Target, a DUF4160 domain-containing protein from an Alphaproteobacteria bacterium: MRTKNATGPADHRVSRGPGRAGLGAEGQAGFEMANLRPERTGLPFVVFISQKGGARHDVRVKVARAPKVRPAEMVTVALRPSVRVVRGRLDPRDLDLLRHWLEINEQVIVDYWNGDIEYTEDALSALRQIEH

Starting antibody Fv: VH: QVQLQESGPGLVKPSETLSLTCSVSGASISDGFWIWIRQPAGKGLEWIGRFPSPGLIKYNPSLRSRVTMSVDTSKNQFSLKLTSVTAADTAVYYCARHAPYRESGGANDYWGQGTLVTVSS VL: DIQMTQSPATLSASVGDRVSITCRASQSIYSYVAWYQQKPGKAPKLLIYKASNLQSGVPSRFSGSGSGSEFTLTISSLQPDDFAIYYCQQTYDSPYTFGQGTKVEIK

Here is the predicted structure of the unmutated complex.
């Protein structure tokens, strides 16, 4: 029986994440992400942040239009040196909103990626909303 | 305007613990990232550690085994402890703010005036 | 740890001179560099952040440039108040290390 860890702000454990999509083995398994619902961020989509783990690239976040997502539906966005889409598509308005949110939260997201914030709950508690 | 001020004993005996406190005014300590830096006489600056709110602390790896930072939110203060000191720990100690990225790019935009700590018998 | 190497260690100059100080990082840090000025007995003062952004209240004769692993602080016309020690710092990843410093002194 597989345990789902993809919970919101109330799940403050490092192993929390969306779990498997029921397809594929390597690309979907073993990757842990914290999801951030629109009410936490002020954005019109779900944002996923993660620790670096075994990644060989610099910090990235993912976004999706719905709370439940397929990996192929996620948009991957790099933070450094500038906010840019590296996989998928995001219309200019959504990208501008995401850029704003990423800029005000860059230190927390980078700290979490680097393992400088051990518990996911602490990262989530330090993130700020954008205002509309 | 954010202001920082270091306080603590100016003289510490070898092998004992150096303890310093930074008092913050003009901002809530809970809303920022705060750091300790030191500078031996006539020498460069050494970053010691950063205290993010909430609860995450990062230390310079060369000092990690001897350094503890803590916070007292009710007094709007954060503190440094460095154990097992030697003459090599004699320096001016500064507290500073690690600026939000959108303000000053993670640079140290506010500094205390510094306090000299001498390690001597 | 990311090492920051400044050059020169000492720079002798006259009022009105254009001076430049170089800082090199041991790896790419994009533009995550800050520059500080420190006078005797005082705390460092932030001049430049993110390689080229002038901190509020800093005179426009100060400028920064560079990206990747090499950065420059330039003072376009040196003033008497500018004789000090200058430090670079990488602000990319902890520990947020400083360069060794460059003393700018009167020729």
């Amino acid at each position: 029986m597989r345990t789902k860890n993809a919970t919101g702000p109330a799940d403050h454990r490092v192993s929390r994440g969306p779990g498997r999509a029921g397809l594929g083995a390597e690309g979907q398994a073993g990757f842990e992400m914290a999801n951030l619902r629109p009410e936490r961020t002020g954005l019109p989509f779900v944002v996923f942040i993660s620790q670096k783990g075994g990644a060989r690239h610099d910090v990235r976040v993912k976004v999706a239009r719905a709370p439940k997502v397929r990996p192929a539906e996620m948009v991957t966005v790099a933070l450094r040196p500038s906010v840019r889409v590296v996989r998928g598509r995001l219309d200019p308005r959504d990208l501008d909103l995401l850029r704003h949110w990423l800029e005000i939260n860059e230190q927390v997201i980078v700290d979490y990626w680097n393992g400088d914030i051990e518990y996911t709950e602490d990262a989530l508690s330090a993130l700020r909303q954008i205002e509309h | 305007q954010v202001q920082l001020q270091e306080s603590g004993p100016g003289l510490v005996k070898p092998s004992e613990t150096l303890s310093l406190t930074c008092s913050v005014s003009g901002a809530s300590i809970s809303d920022g990232f705060w750091i300790w830096i030191r500078q031996p006489a006539g020498k460069g600056l050494e970053w010691i550690g950063r205290f993010p709110s909430p609860g995450l602390i990062k230390y310079n790896p060369s000092l990690r085994s001897r350094v503890t930072m803590s916070v007292d939110t009710s007094k709007n203060q954060f503190s440094l402890k460095l154990t097992s000191v030697t003459a090599a720990d004699t320096a001016v100690y500064y507290c500073a703010r690690h600026a939000p990225y959108r303000e000053s790019g993670g640079a140290n935009d506010y500094w205390g005036q510094g306090t000299l700590v001498t390690v001597s018998s | 740890d990311i090492q920051m190497t400044q050059s020169p260690a000492t720079l002798s100059a006259s009022v009105g001179d254009r001076v430049s100080i170089t800082c090199r990082a041991s790896q790419s840090i994009y533009s995550y560099v800050a520059w500080y000025q420190q006078k005797p007995g005082k705390a460092p003062k932030l001049l430049i952040y993110k390689a080229s952004n002038l901190q509020s209240g800093v005179p426009s004769r100060f400028s920064g440039s560079g990206s990747g692993s090499e950065f420059t602080l330039t003072i376009s016309s040196l003033q008497p108040d500018d004789f000090a020690i200058y430090y670079c710092q990488q602000t990319y990843d902890s520990p947020y290390t400083f360069g060794q410093g460059t003393k700018v002194e009167i020729k």

Numbering runs sequentially along each chain, not by an antibody scheme. Antibody residues are marked heavy or light, and all others belong to the target.

The site centred on a helix carrying E106, Q107 and D111, flanked by loops. Light Y32 hydrogen-bonded to E106, heavy H98 and light Y96 to Q107, and heavy R50 formed a salt bridge with D111. Light-chain tyrosines gathered around R80 in one loop, while CDR-H2 covered D116 and I117 in another.

All structures and binding changes here were computed, not measured. Each mutant was compared with the reference, the best design up to that point.

## Mutant 1: CDR-H2 and H3

Heavy S53G, P54R and Y101N, compared with the starting reference, were predicted to reduce affinity sharply. Heavy Y101 had rested against E106, whereas the smaller asparagine only grazed E103 and E106. The glycine made no steady contact, the arginine merely brushed S125 and A126, and light Y30 came off R80. Packing seems to have been lost with little in return.

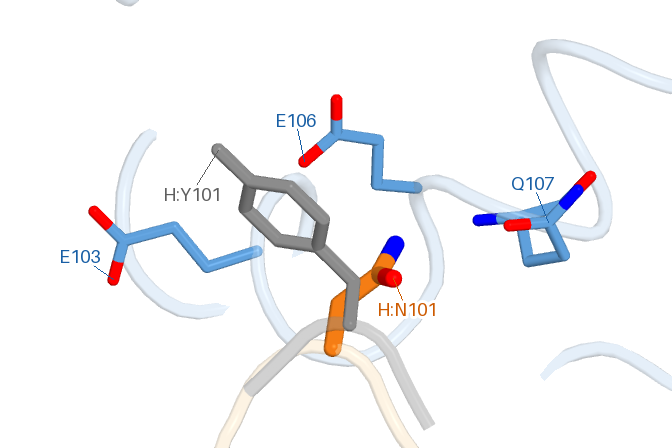
Heavy Y101N near E103, E106 and Q107, with the old side chain in gray, the new one in orange and target residues in blue. Each close-up shows one of several predicted models, with close polar atoms joined by dashes; some don't hold up in repeat predictions, and the text doesn't count them.

## Mutant 2: CDR-H1, L1 and L3

Carrying heavy F33Y with light Y30Q and Y92W, the antibody was severely impaired in predicted binding. Heavy F33 had packed against Q107, both light tyrosines had lain against R80, and light Y92 had hydrogen-bonded to D58. Disturbing the rings around R80 may have hurt, but the mutant could not be placed reliably on the target.

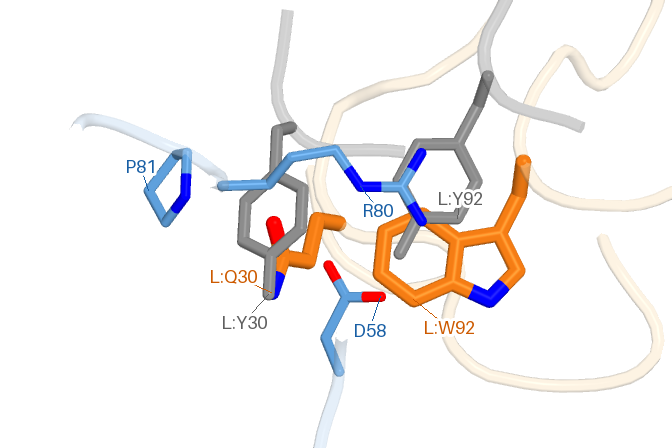
Light Y92W and Y30Q beside D58, R80 and P81.

## Mutant 3: charges in CDR-H2 and L3

Heavy L56K and K58E with light S94R came out far weaker than the reference in the model. No trustworthy pose emerged, leaving the old contacts as the only clues. Heavy L56 had met hydrophobic I117, and heavy K58 had paired with D116, which light S94 skimmed. A charge beside I117 and an acid facing D116 were both plausible liabilities.

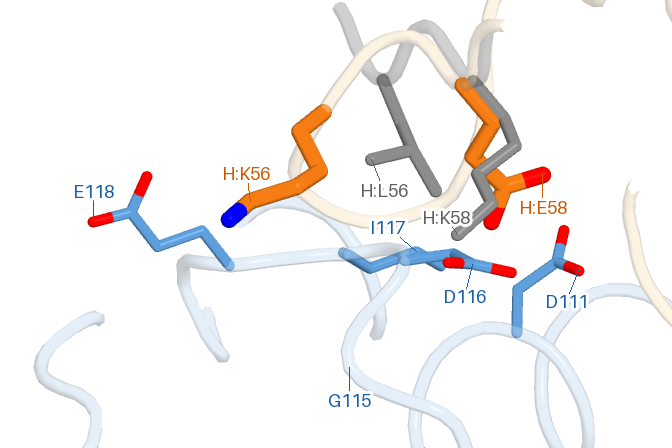
Heavy L56K and K58E, laid onto the reference pose, near D111, D116 and I117.

## Mutant 4: CDR-H2 and H3

The heavy P54V, K58N and Y101A mutations largely spared predicted affinity, and the reference stayed. Valine packed against I117, D122 and A126, where proline had made no steady contact. Asparagine traded the D116 salt bridge for hydrogen bonds to D111 and D116. Alanine met E103 instead of E106, while light Y30 lost R80 and light Y32 lost its E106 bond. Gains and losses may have cancelled.

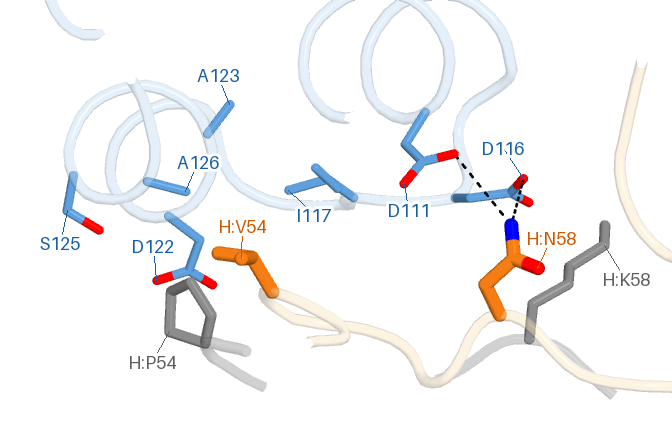
Heavy P54V and K58N with D111, D116, I117, D122 and A126.

## Mutant 5: an isomer in CDR-H2

Heavy L56I was predicted to roughly preserve affinity and was not kept. Isoleucine packed against I117 as leucine had, suggesting that either hydrophobic shape fitted. A new backbone hydrogen bond from heavy S30 to R128 brought no evident benefit.

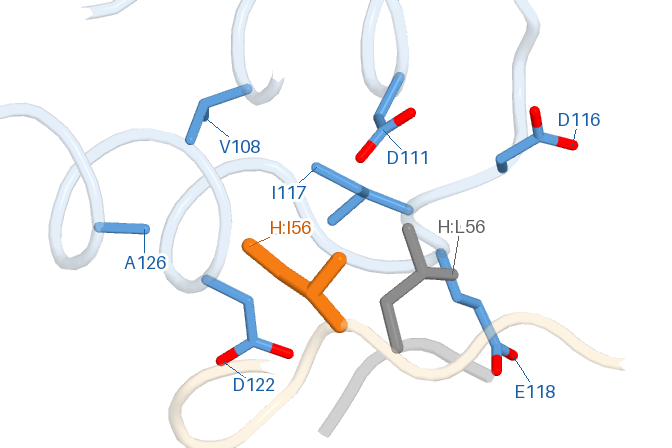
Heavy L56I beside I117 and its neighbours.

## Mutant 6: a lysine in CDR-L1

With light Y32K, the antibody was greatly impaired in modelled binding. The tyrosine had both packed against R80 and hydrogen-bonded to E106. Lysine might suit E106, but it would replace a flat ring with a positive charge beside R80. That explanation is tentative because the mutant's pose was uncertain.

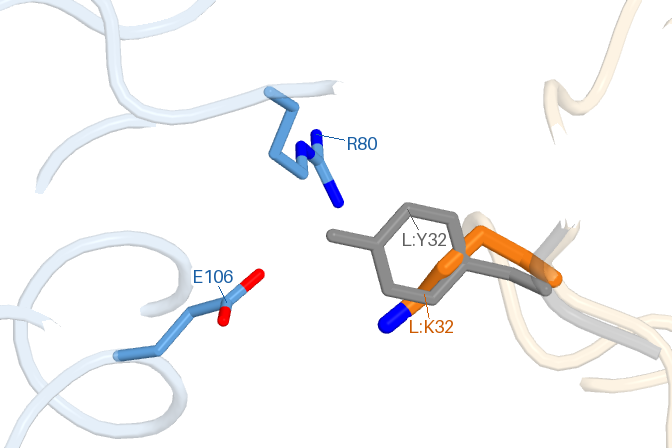
Light Y32K, laid onto the reference pose, with R80 and E106.

## Mutant 7: a ring swap in CDR-H1

Heavy F33H was computed to bind more strongly than the reference, and took its place. Histidine packed against Q107 as phenylalanine had, and the pose shifted. A smaller, polar ring may suit the glutamine's amide better, though the contacts alone did not explain the gain.

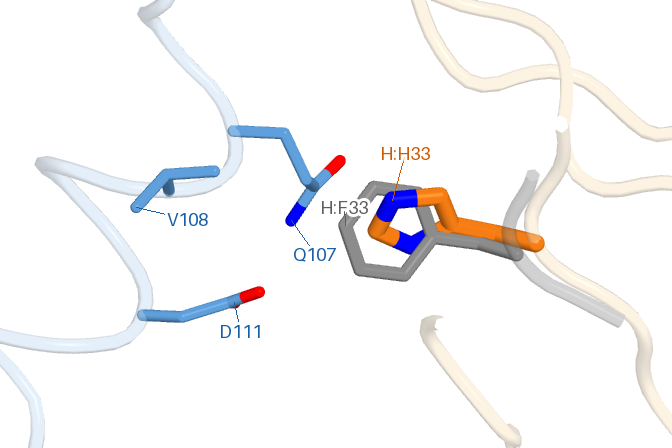
Heavy F33H with Q107, V108 and D111.

## Mutant 8: CDR-H2, H3 and L1

Heavy G55S and Y101I with light Y32F badly compromised predicted affinity, and no dependable pose was found. Heavy G55 had just reached D122, and heavy Y101 had covered E106 and Q107. At light 32, phenylalanine lacked the hydroxyl that had bonded to E106. Any of these changes could have contributed.

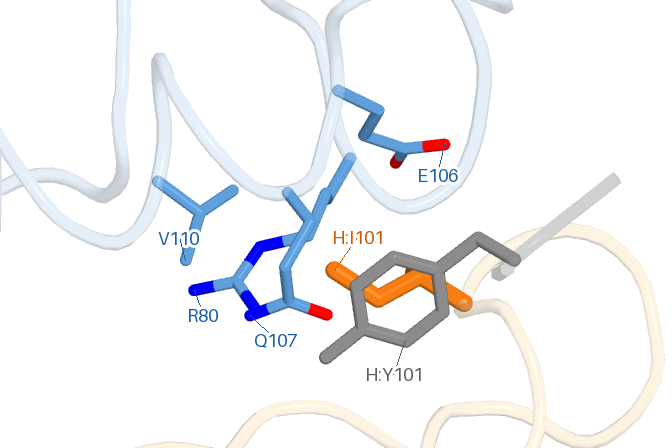
Heavy Y101I near E106, Q107 and V110.

## Mutant 9: all three heavy loops

Heavy S30N, K58I and P100I were predicted to enhance affinity, and all were carried forward. Heavy I58 gave up the lysine's salt bridge to D116 but packed against D111, D116 and I117. From previously idle positions, heavy I100 reached I104 and heavy N30 brushed R128.

The pose shifted, bringing heavy S53 onto A126 and heavy L56 onto D122. Q107 gained a bond to the heavy A99 backbone, while losing its bond to light Y96 and its packing with heavy Y101. Broader packing probably helped, but no single mutation can take the credit.

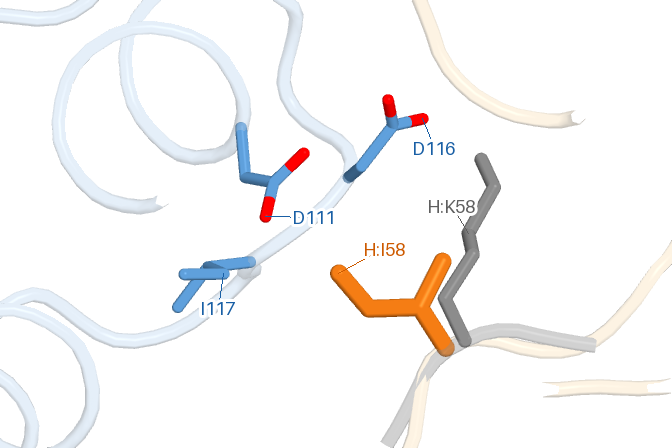
Heavy K58I with D111, D116 and I117, the old antibody laid onto the new pose.

## Mutant 10: CDR-H2 and L3

Carrying heavy I57D with light D93E and Y96T, the antibody was expected to bind far less well than the reference. Light D93 had paired with R80 and bonded to N114, but glutamate only skimmed N114. Threonine lost the tyrosine's faint contacts with Q107 and D111, and heavy 57 made no steady contact either way. The pose moved, adding some packing but undoing the recent contacts of heavy S53, A99 and I100, so part of the harm may have been indirect.

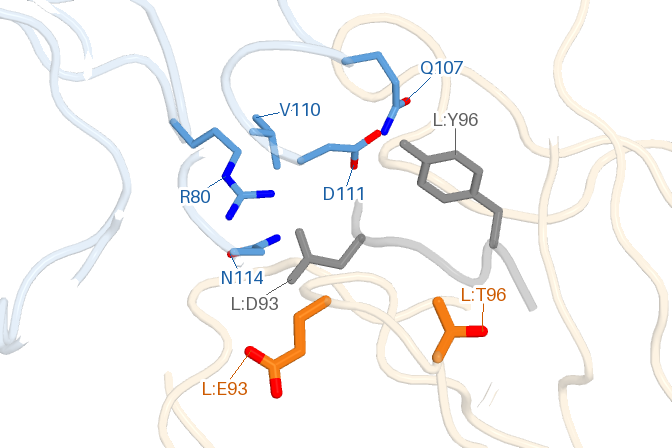
Light D93E and Y96T with R80, Q107, D111 and N114.

## Mutant 11: CDR-H2 and a charge reversal in L3

Heavy P52L and L56V with light D93K gave stronger predicted binding and became the reference. Valine retained the packing against I117 and D122, while leucine added a glancing contact with I117 to those with V108 and D111. Lysine gave up the R80 salt bridge and only brushed N114.

CDR-H3 also changed partners. Heavy I100 left I104 for R128 and bonded to Q107 through its backbone, while heavy Y101 left E106 and Q107 for I104. The gain may reflect this overall refitting.

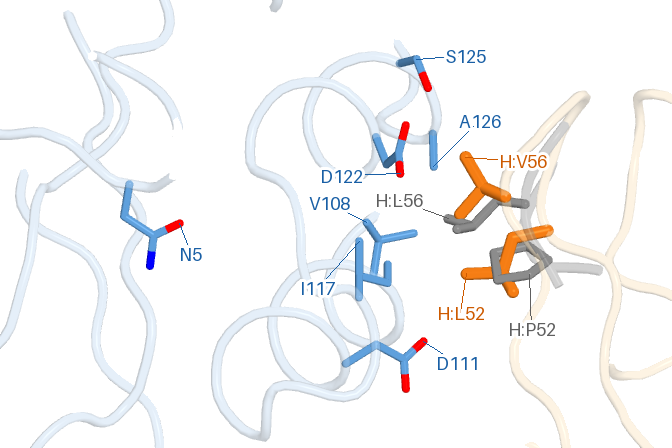
Heavy L56V and P52L with V108, D111, I117 and D122.

## Mutant 12: CDR-H2, H3 and L3

Heavy R50K and Y101L with light Y92F left predicted affinity about the same and were not adopted. Lysine maintained the D111 salt bridge, and phenylalanine kept both the packing and the backbone bond to R80, neither of which needs a hydroxyl. Leucine held I104 more loosely than tyrosine had, perhaps offset by new hydrogen bonds from light S94 to D116 and light Y96 to D111.

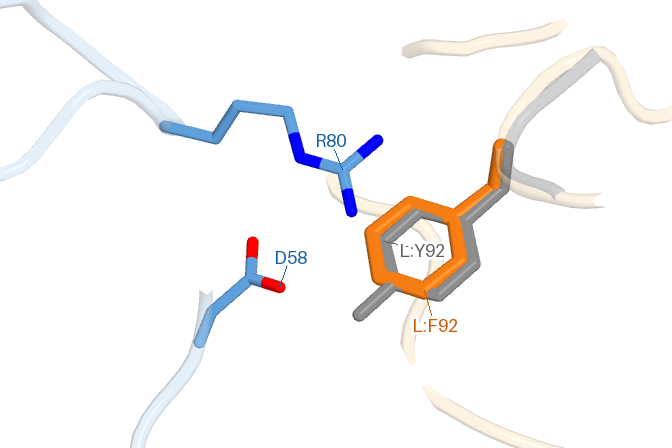
Light Y92F beside D58 and R80.

## Mutant 13: a tyrosine in CDR-L3

Light S94Y was predicted to reduce affinity steeply. Serine had hardly reached D111 and D116, whereas tyrosine packed against both and hydrogen-bonded to D111. Other bonds appeared too, but heavy I58 lost its packing against D111 and I117, and heavy E103 lost a backbone bond to target E103. The bulky ring probably made its contacts at a neighbour's expense.

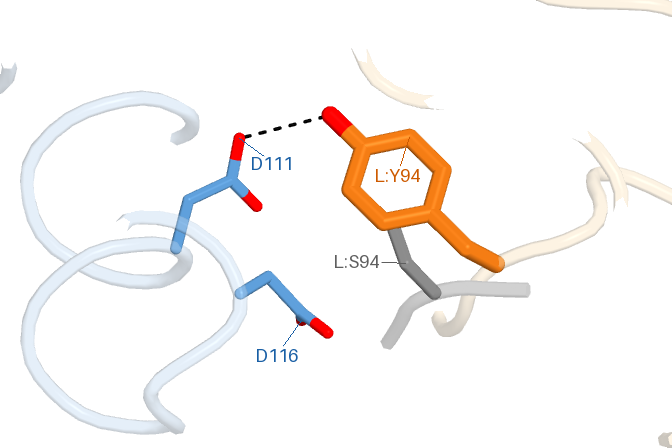
Light S94Y beside D111 and D116.

## Mutant 14: CDR-H3, L1 and L3

With heavy I100R and light Y30M and Y96S, the antibody was impaired in computed binding. Where isoleucine had packed against R128, arginine brought a like charge close and lost the backbone bond to Q107. Heavy A99, Y101 and R102 each lost a contact too, consistent with repulsion unsettling the loop. Methionine still covered R80 and P81 and added D58, while serine lost a marginal contact with D111.

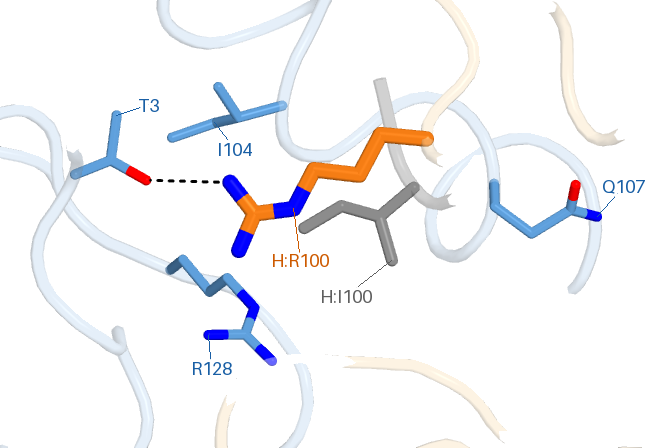
Heavy I100R with I104, Q107 and R128.

## Mutant 15: CDR-H2, H3 and L1

Heavy S53N and H98D with light Y30E were modelled as weaker than the reference. Asparagine added hydrogen bonds to S125, and aspartate kept the one to Q107. Glutamate, however, lost the tyrosine's packing against R80 and sat near acidic D58. That repulsion, along with the loss of the heavy A99 and I100 backbone bonds to Q107, may have outweighed the new contacts.

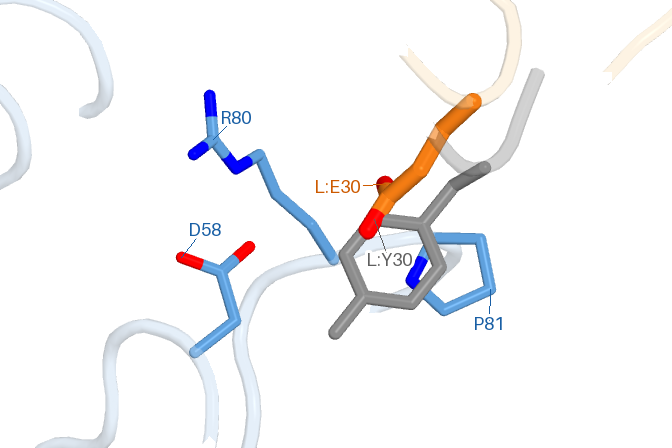
Light Y30E with D58, R80 and P81.

## Mutant 16: an arginine in CDR-L3

The light K93R mutation essentially spared predicted affinity, leaving the reference unchanged. Arginine packed against N114, which lysine had only brushed. The charge was the same, and the extra contact apparently counted for little.

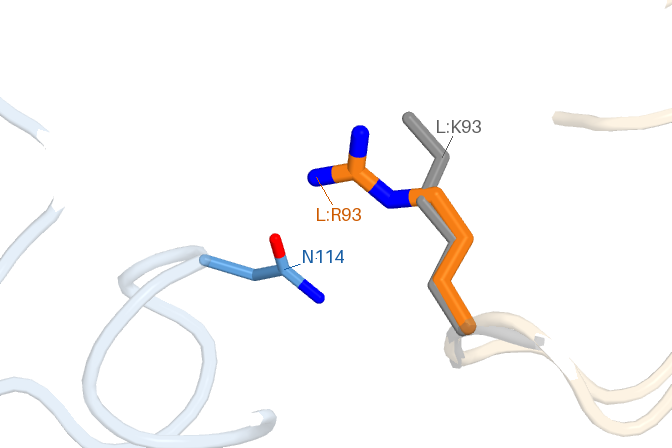
Light K93R beside N114.

## The resulting design

The best design was mutant 11, predicted to bind far better than the start. It combined heavy S30N, F33H, P52L, L56V, K58I and P100I with light D93K.

Final sequence: VH: QVQLQESGPGLVKPSETLSLTCSVSGASINDGHWIWIRQPAGKGLEWIGRFLSPGVIIYNPSLRSRVTMSVDTSKNQFSLKLTSVTAADTAVYYCARHAIYRESGGANDYWGQGTLVTVSS VL: DIQMTQSPATLSASVGDRVSITCRASQSIYSYVAWYQQKPGKAPKLLIYKASNLQSGVPSRFSGSGSGSEFTLTISSLQPDDFAIYYCQQTYKSPYTFGQGTKVEIK

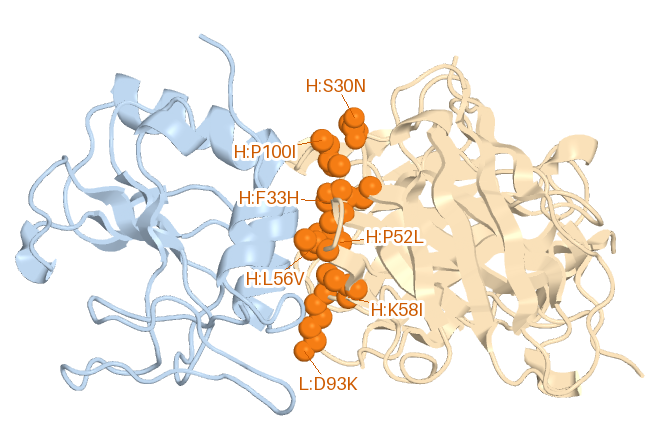
The final complex, with the target in pale blue, the antibody in pale orange and side chains that differ from the start as orange spheres.

## What this target wants

Along the helix, the predictions favored polar partners: a positive residue at heavy 50 for D111, and hydrogen bonds to Q107 from heavy H98 and the backbone of heavy 99 and 100. In the final design, heavy Y101 covered I104 and heavy R102 paired with E106. Histidine at heavy 33 was the only mutation shown to help on its own.

Around I117, they favored branched hydrophobic side chains at heavy 56 and 58, with another at heavy 100 near R128, although the gains there came in combinations. Around R80, they favored aromatic rings at light 30, 32 and 92, especially a tyrosine at light 32 that also reached E106. The starting salt bridges from heavy 58 and light 93 appeared dispensable.

The predictions argued against lysine at light 32 and a bulky ring at light 94. Less directly, they also discouraged like charges at close range, such as arginine at heavy 100 facing R128, or an acid at light 30 or heavy 58 facing D58 or D116, respectively.